# Fitting a minibinder to a helix and a strand edge

A strand edge offers backbone hydrogen bonds, while a helix studded with oily and charged side chains calls for matching shape and charge. This site on the BLUF domain protein of Brevundimonas subvibrioides posed both problems at once. All structures and effects described here came from comparing computer predictions, and none was measured.

Target sequence: MSAANLEQLVYVSTSAVPLRSIMDVSDILEESARHNPANNITGALAFTQTRFVQLLEGSAGSIDVLLLRLMIDPRHADLVVIDRIPVETRSFPDWHMISPLFTPSGQARLDVLVANEMLPIEAFRLLLLEMIAEQALPAIAPRRRRRT

Starting minibinder, 73 residues: MNLEDGQARVSISEDDDYYHLRLEYRKDGKDYVYDLDFDKDDEDAEDEFFASMKAAFKYADDNGFQASFEFPP

The predicted pose of the binder on its target:
Amino acid sequence: MSAANLEQLVYVSTSAVPLRSIMDVSDILEESARHNPANNITGALAFTQTRFVQLLEGSAGSIDVLLLRLMIDPRHADLVVIDRIPVETRSFPDWHMISPLFTPSGQARLDVLVANEMLPIEAFRLLLLEMIAEQALPAIAPRRRRRT
Amino acid sequence: MNLEDGQARVSISEDDDYYHLRLEYRKDGKDYVYDLDFDKDDEDAEDEFFASMKAAFKYADDNGFQASFEFPP
């Protein structure tokens, strides 16, 4: 499926409406949830008060279709593809989509990264992984049924 | 535990027979978990599942919770 031609796409865009909470990105999350499994896409979504930023991974063909869908989506504008490159492994193999909780300091770091016209992709990826790790349950525990 | 007071997590998944939705949140020092399952044999299941997912986000927003979203393969 994606073994030979796996690509990573990172984009930033400007929301048509203010983004105050995850509810304001719920339509994007629904669209990801409807389409990502069938297209074998993995990735993560983050947002500031005004911008979306996603890292998405899949075959070149799946990325092509997703980009066309993103370009015509009226929920955002001024879409900038920061990078689209071949990769050998997924950065987010466990997630058809994740939008992690951000600490106040993590959110401030995201805001700075997204304000940069050339989004520092490695810093963004590491910030996402850091936020995800802060929420992670032990590997043995049932992730959907336990609180600690 | 990884949730603090005022935080929520919305998780979805699916298997051959069901869509699964979980809403977790912590309020006043207590953890709350709500699970809903949607039988794929029901022709309305997919639409009801996604409507419920967005209702969970709205519930979190209405209560002032900071929420995350998770969808593992």
């Amino acid at each position: 499926m994606s073994a030979a031609n796996l690509e990573q796409l990172v984009y930033v865009s400007t929301s048509a409406v203010p983004l105050r909470s995850i509810m304001d990105v719920s339509d994007i999350l629904e669209e990801s949830a409807r389409h990502n499994p069938a297209n074998n896409i993995t990735g993560a979504l983050a947002f500031t008060q005004t911008r979306f930023v996603q890292l998405l991974e899949g075959s070149a063909g799946s990325i092509d279709v997703l980009l066309l869908r993103l370009m015509i989506d009226p929920r955002h504008a001024d879409l900038v593809v920061i990078d689209r490159i071949p990769v050998e492994t997924r950065s987010f193999p466990d997630w058809h989509m994740i939008s992690p909780l951000f600490t106040p300091s993590g959110q401030a770091r995201l805001d700075v990264l997204v304000a940069n016209e050339m989004l520092p992709i490695e810093a963004f990826r590491l910030l996402l992984l850091e936020m995800i790790a802060e929420q992670a349950l032990p590997a043995i525990a049932p992730r959907r049924r336990r609180r600690t | 535990m990884n949730l603090e007071d005022g935080q929520a997590r919305v998780s979805i998944s699916e298997d051959d027979d069901y869509y699964h939705l979980r809403l977790e949140y912590r309020k006043d020092g207590k953890d709350y978990v709500y699970d809903l399952d949607f039988d794929k044999d029901d022709e309305d299941a997919e639409d009801e599942f996604f409507a419920s997912m967005k209702a969970a986000f709205k519930y979190a927003d209405d209560n002032g919770f900071q929420a995350s979203f998770e969808f593992p393969p």

In the starting model, the binder's fourth strand paired with target H96, M97 and S99 through the backbones of F69 and F71. Its first helix lay along the target from S21 to R34, mixing nonpolar contacts with salt bridges. Each mutant was made from the running best, initially this design.

## Q7S, S13A and A67E

Together, Q7S, S13A and A67E were predicted to weaken binding greatly. On the binder's first strand, position 7 still touched target L101 and position 13 stayed out of contact. On the fourth, A67 had only grazed target I22 and L101, whereas glutamate hydrogen-bonded to the I22 backbone. Neighboring binder Q66 lost its bond to target F102. A charge may have suited this oily spot poorly, though no swap was tested alone.

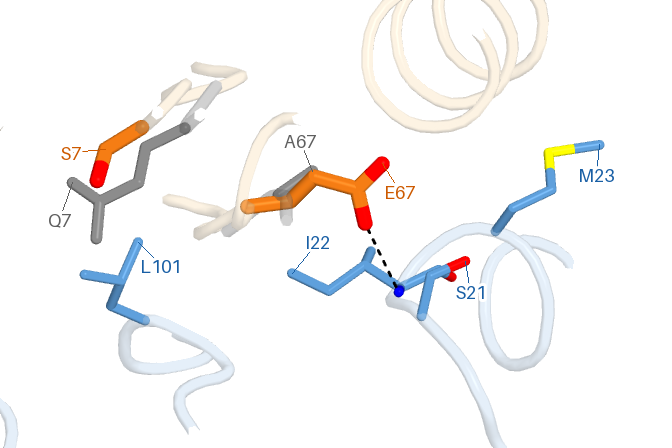
A67E and Q7S near target I22 and L101, with old side chains gray, new ones orange and target residues blue. Here and below, any dashes link polar atoms that lie close in one sampled model; the discussion ignores those that don't recur across predictions.

## P72K

The P72K mutant was classified as neutral for predicted affinity. Proline, at the end of the binder's fourth strand, had rested against target W95, while lysine only brushed D94, W95 and H96. The proline contact therefore seemed dispensable.

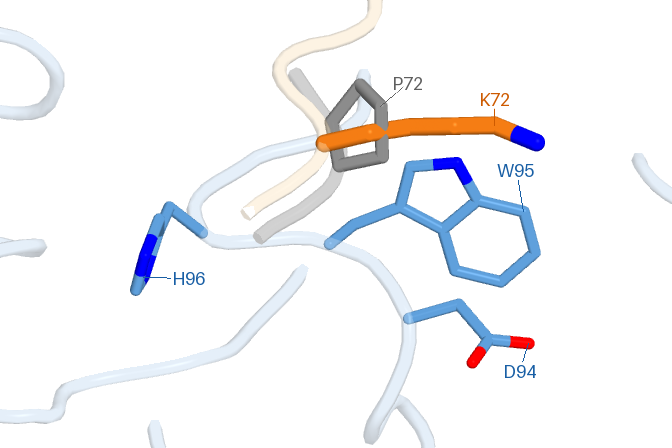
P72K beside target D94, W95 and H96.

## A67V

For the A67V mutant, computed binding strength held about steady. Valine turned alanine's glancing touch into a real contact with target I22. A slightly larger nonpolar group apparently fitted here but brought no clear benefit.

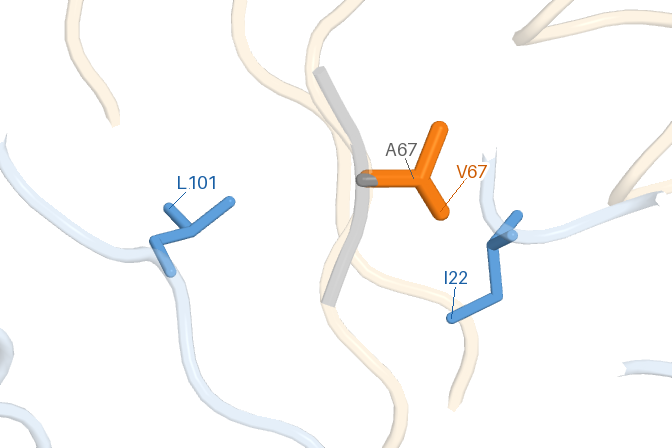
A67V near target I22 and L101.

## M1H, A8Y and A67W

Combining M1H, A8Y and A67W gave a looser predicted binder than the running best. Tryptophan reached far beyond alanine, touching target S21, I22, V25, L29, F47 and S99. Binder H1 met target L137, and binder Y8 found no lasting partner. Meanwhile, the binder's helix lost D47's salt bridge to target R34 and K58's contact with target M23. The bulky ring may have unsettled that helix, but the other swaps could also have contributed.

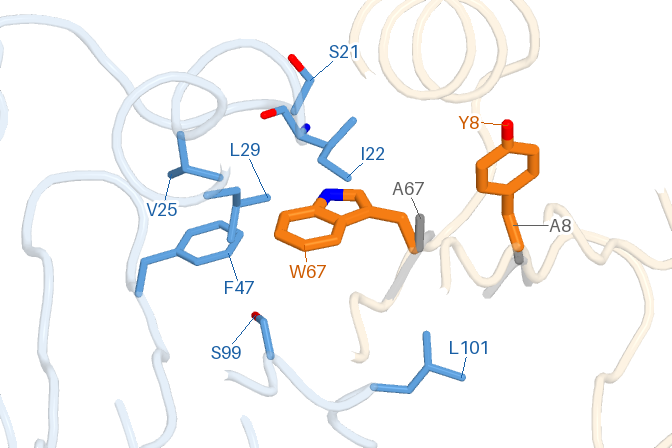
A67W and A8Y, with target I22, V25, L29, F47 and L101.

## K54Q

K54Q was predicted to weaken binding sharply. From the binder's first helix, lysine had formed salt bridges with target D27 and E30, acids about a helical turn apart. Neutral glutamine cannot form such bridges. The binder adopted a different pose, with Q54 against target L29 and hydrogen-bonded to the S99 backbone, suggesting that the charge had helped position it.

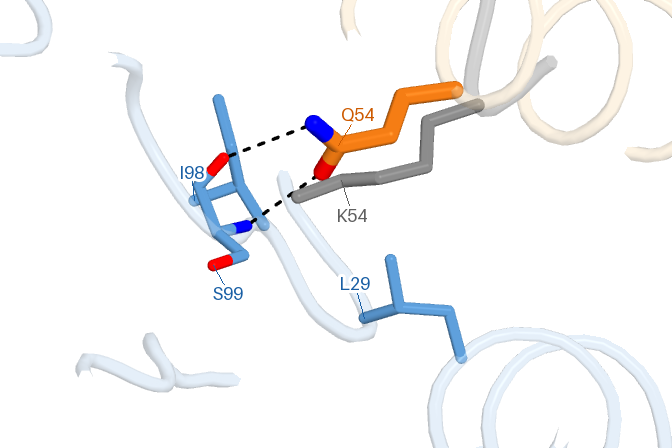
K54Q near target L29, I98 and S99, with the old binder overlaid on the new pose.

## R9L, K54S and E70D

The mutant carrying R9L, K54S and E70D was classified as strongly reducing predicted affinity. Serine gave up the bridges to target D27 and E30 and scarcely reached M23 and S26. Binder position 70 traded packing against target W95 and I98 for a hydrogen bond to W95, and position 9 lost a faint touch on target Q135. Given K54Q, the missing lysine was the likeliest cause.

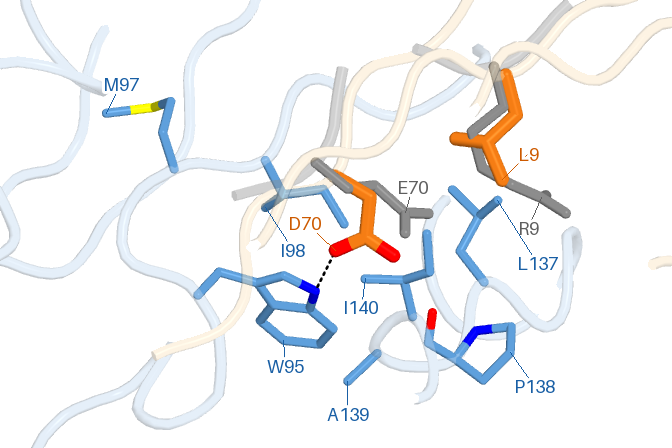
E70D and R9L, with target W95, I98 and L137.

## K54G

For the K54G mutant, modelled binding strength fell steeply, and the binder could not be placed reliably. Glycine left no side chain to meet target D27 and E30, and its flexibility may also have destabilized the binder's helix.

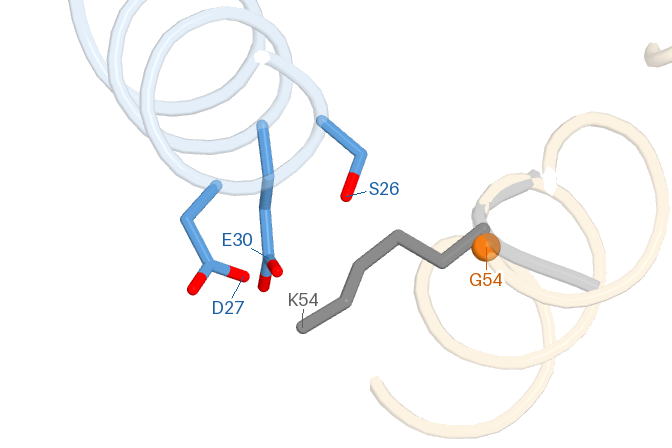
K54G overlaid on the earlier pose, beside target S26, D27 and E30.

## K54T

K54T yielded a far looser predicted binder than the running best. Short, uncharged threonine only skimmed target M23, S26 and E30, leaving the salt bridges unreplaced. The pose shifted, and binder E70 and P72 both lost hold of target W95. A swap on the helix had thus altered contacts on the strand.

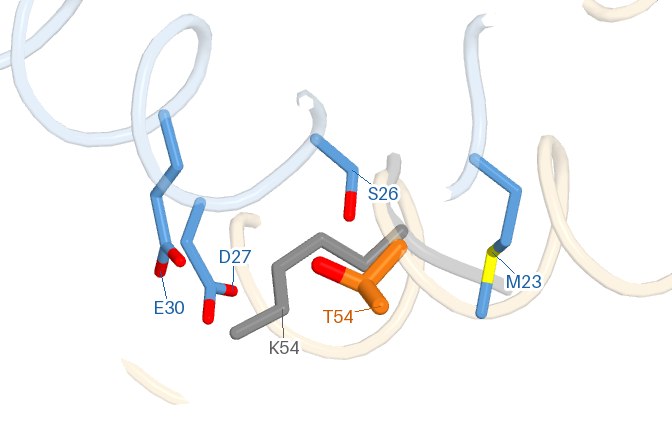
K54T near target M23, S26, D27 and E30.

## S13K, A67W and F69Q

S13K, A67W and F69Q were together predicted to weaken binding severely. Binder F69 had lain against the nonpolar target residues L29 and M97, while binder S13 had no steady contact. Making position 69 polar while crowding position 67 may have disrupted the fourth strand's fit, but the pose was too uncertain to tell.

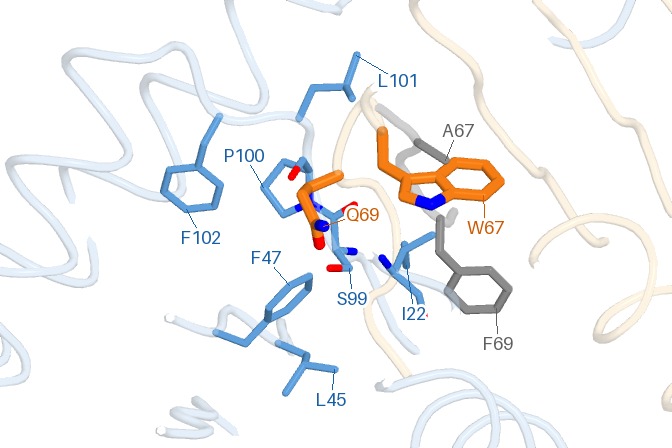
F69Q and A67W overlaid on the earlier pose, near target I22, F47, S99 and L101.

## P73R

The P73R mutant was classified as enhancing predicted affinity and became the running best. The binder's terminal proline had leaned on target D94, W95 and H96. Arginine gave up W95 but reached target T42 and R90, hydrogen-bonded to N40 and the P93 backbone, and paired its own backbone with that of D94. Proline lacks a backbone NH, so replacing it plausibly extended the strand pairing. The gain came despite the like charge of target R90 nearby.

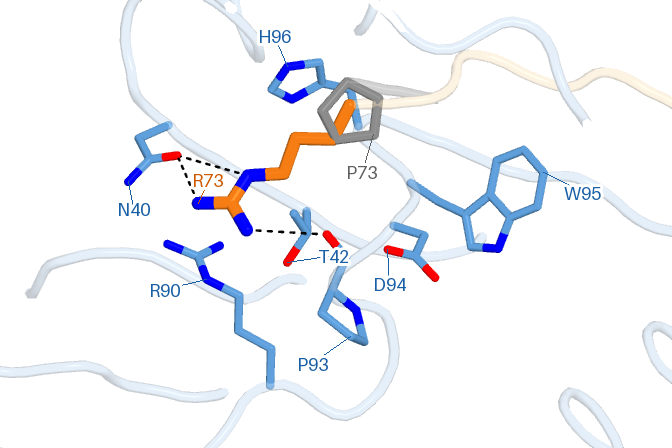
P73R among target N40, T42, R90, P93, D94 and H96.

## D15Y, A67G and P72L

With D15Y, A67G and P72L, expected binding strength persisted. Binder position 15, previously out of contact, reached R143 and R144 in the target's tail. Glycine, like alanine, hardly met target I22 and L101, while binder L72 and E70 no longer sat firmly against target W95. Gains and losses may have cancelled, or all may have been minor. The swaps were not kept.

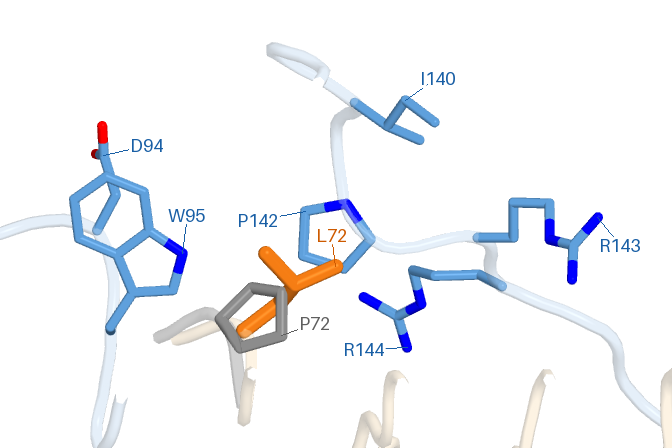
P72L, with target D94, W95, I140 and R143.

## F57L, F65L and R73V

Combining F57L, F65L and R73V produced a tighter predicted binder than the running best, and all three swaps were carried forward. Valine kept the backbone bond to target D94 and regained W95, shedding arginine's other hydrogen bonds and its charge beside target R90. On the binder's helix, L57 retained target I22, M23 and S26 but released L29, which binder M53 picked up. Binder loop position 65 remained out of contact.

Keeping the backbone pairing without the charge repulsion was a plausible explanation, but repacking of the helix could also have helped, and no single swap could be credited.

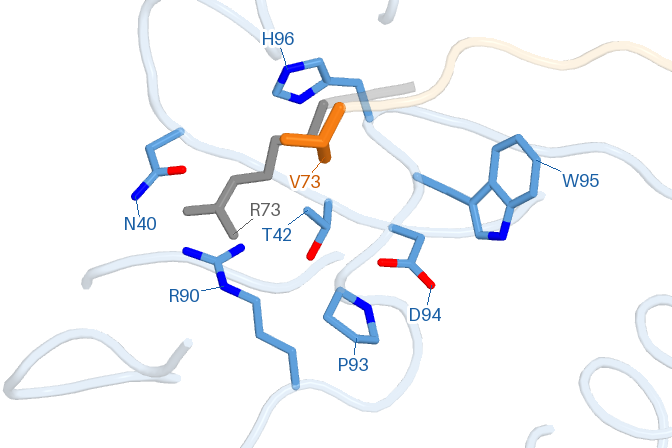
R73V among target R90, D94, W95 and H96.

## Y34E, F69Y and F71N

Y34E, F69Y and F71N were predicted to leave binding about unchanged. Tyrosine preserved the ring's contacts with target L29 and M97. Asparagine lost target A33 and P37 but still touched H96, and binder position 34 stayed off the interface. The backbone bonds to target H96, M97 and S99 survived, suggesting that strand pairing mattered more at position 71 than the ring did.

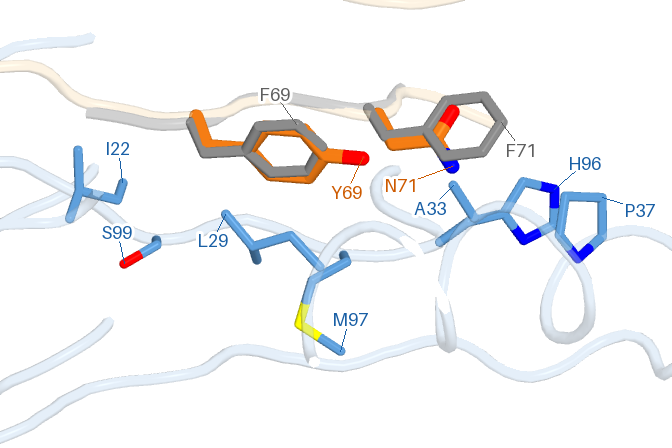
F71N and F69Y near target L29, A33, P37, H96 and M97.

## M1Q

M1Q fell into the neutral class for predicted affinity. The binder's first residue had only grazed target P138, and glutamine made no lasting contact, so there seemed little to lose.

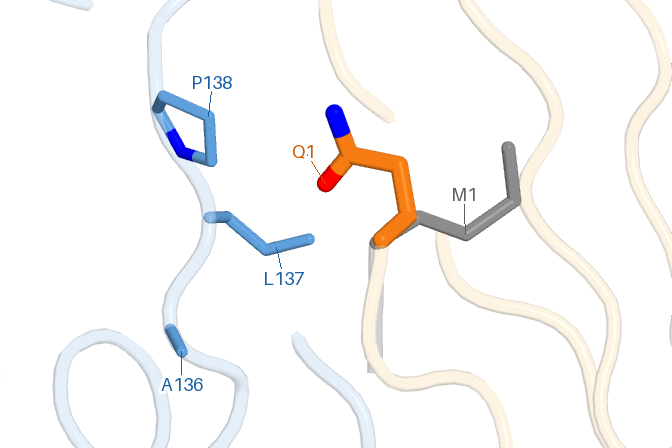
M1Q, with target A136, L137 and P138.

## K30E, F50L and F69Y

For the mutant with K30E, F50L and F69Y, computed binding strength stayed about level. On the binder's helix, the smaller leucine lost target A33 but kept E30 and R34. Tyrosine again did phenylalanine's job at position 69. The charge reversal at binder position 30, on the third strand, involved no steady target contact.

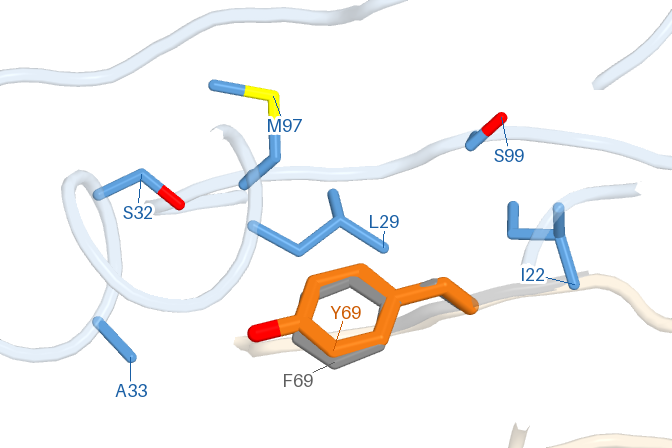
F69Y near target L29, M97 and S99.

## Y32H, F50L and F71N

Y32H, F50L and F71N gave a binder predicted to be about as tight as the running best. Both replaced phenylalanines had touched target A33, and neither successor did, but binder I12 now met it, perhaps compensating. Binder N71 maintained the backbone pairing with target H96 and M97, while binder position 32 remained uninvolved.

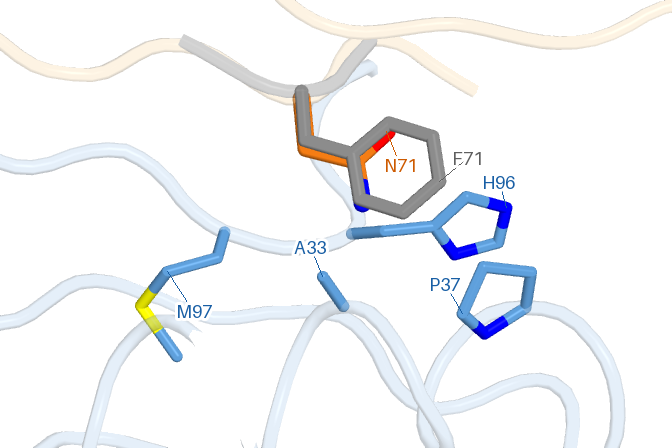
F71N beside target A33, P37, H96 and M97.

## K54N

K54N was predicted to weaken binding drastically. In the running best, lysine touched target S26 and still bridged D27 and E30. With asparagine, no dependable pose emerged. A short, neutral amide apparently could not replace lysine's reach and charge, even after the gains elsewhere.

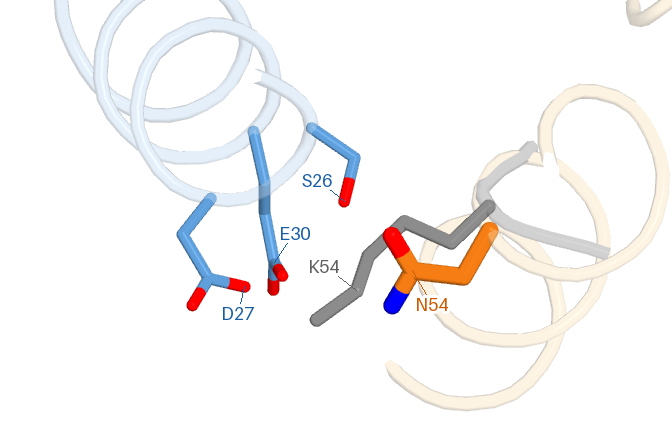
K54N overlaid on the earlier pose, beside target S26, D27 and E30.

## F50L

On its own, F50L was classified as neutral for predicted affinity. Leucine again held target E30 and R34 while binder I12 took up the contact with target A33. The position did not appear to need an aromatic ring.

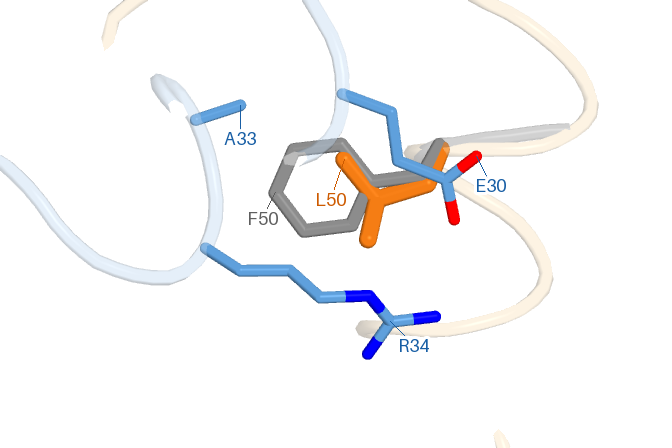
F50L beside target E30, A33 and R34.

## The resulting design

The best design overall came from the F57L, F65L and R73V mutant. It differed from the start by F57L, F65L and P73V, and its interface was predicted with confidence.

Final sequence: MNLEDGQARVSISEDDDYYHLRLEYRKDGKDYVYDLDFDKDDEDAEDEFFASMKAALKYADDNGLQASFEFPV

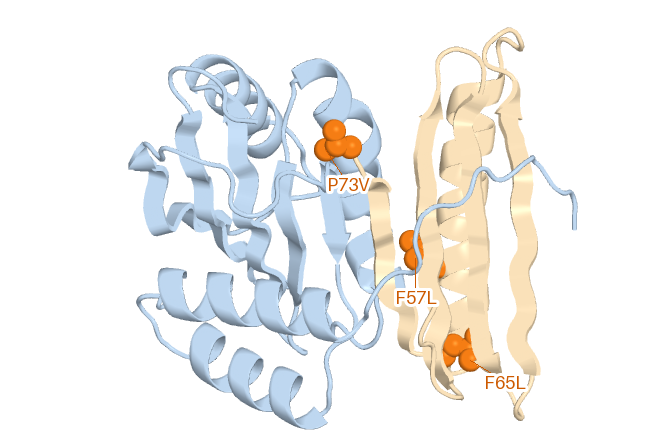
The whole final complex, with the target pale blue, the binder pale orange and the side chains changed by F57L, F65L and P73V as orange spheres.

## What this target wants from a binder

Above all, the predictions favored lysine at binder position 54, facing target D27 and E30. Glutamine, glycine, threonine and asparagine each did far worse alone, as did serine in combination. A long, positive side chain seemed to be the requirement, although arginine was not tried.

They also favored a binder strand paired with the target's edge through positions 69, 71 and 73. Position 69 accepted phenylalanine or tyrosine against target L29 and M97, and position 71 tolerated asparagine with its backbone bonds intact. Position 73 did better with a residue whose backbone could bond to target D94, and the best design used uncharged valine. Leucine was enough for the nonpolar contacts at binder helix positions 50 and 57.

Position 67 tolerated small, uncharged residues: glycine, alanine or valine. Glutamate or tryptophan there, and glutamine at 69, looked worth avoiding, though each appeared only alongside other swaps. Extra contacts alone did not guarantee better predicted binding, and the favored designs kept both the lysine's salt bridges and the strand pairing.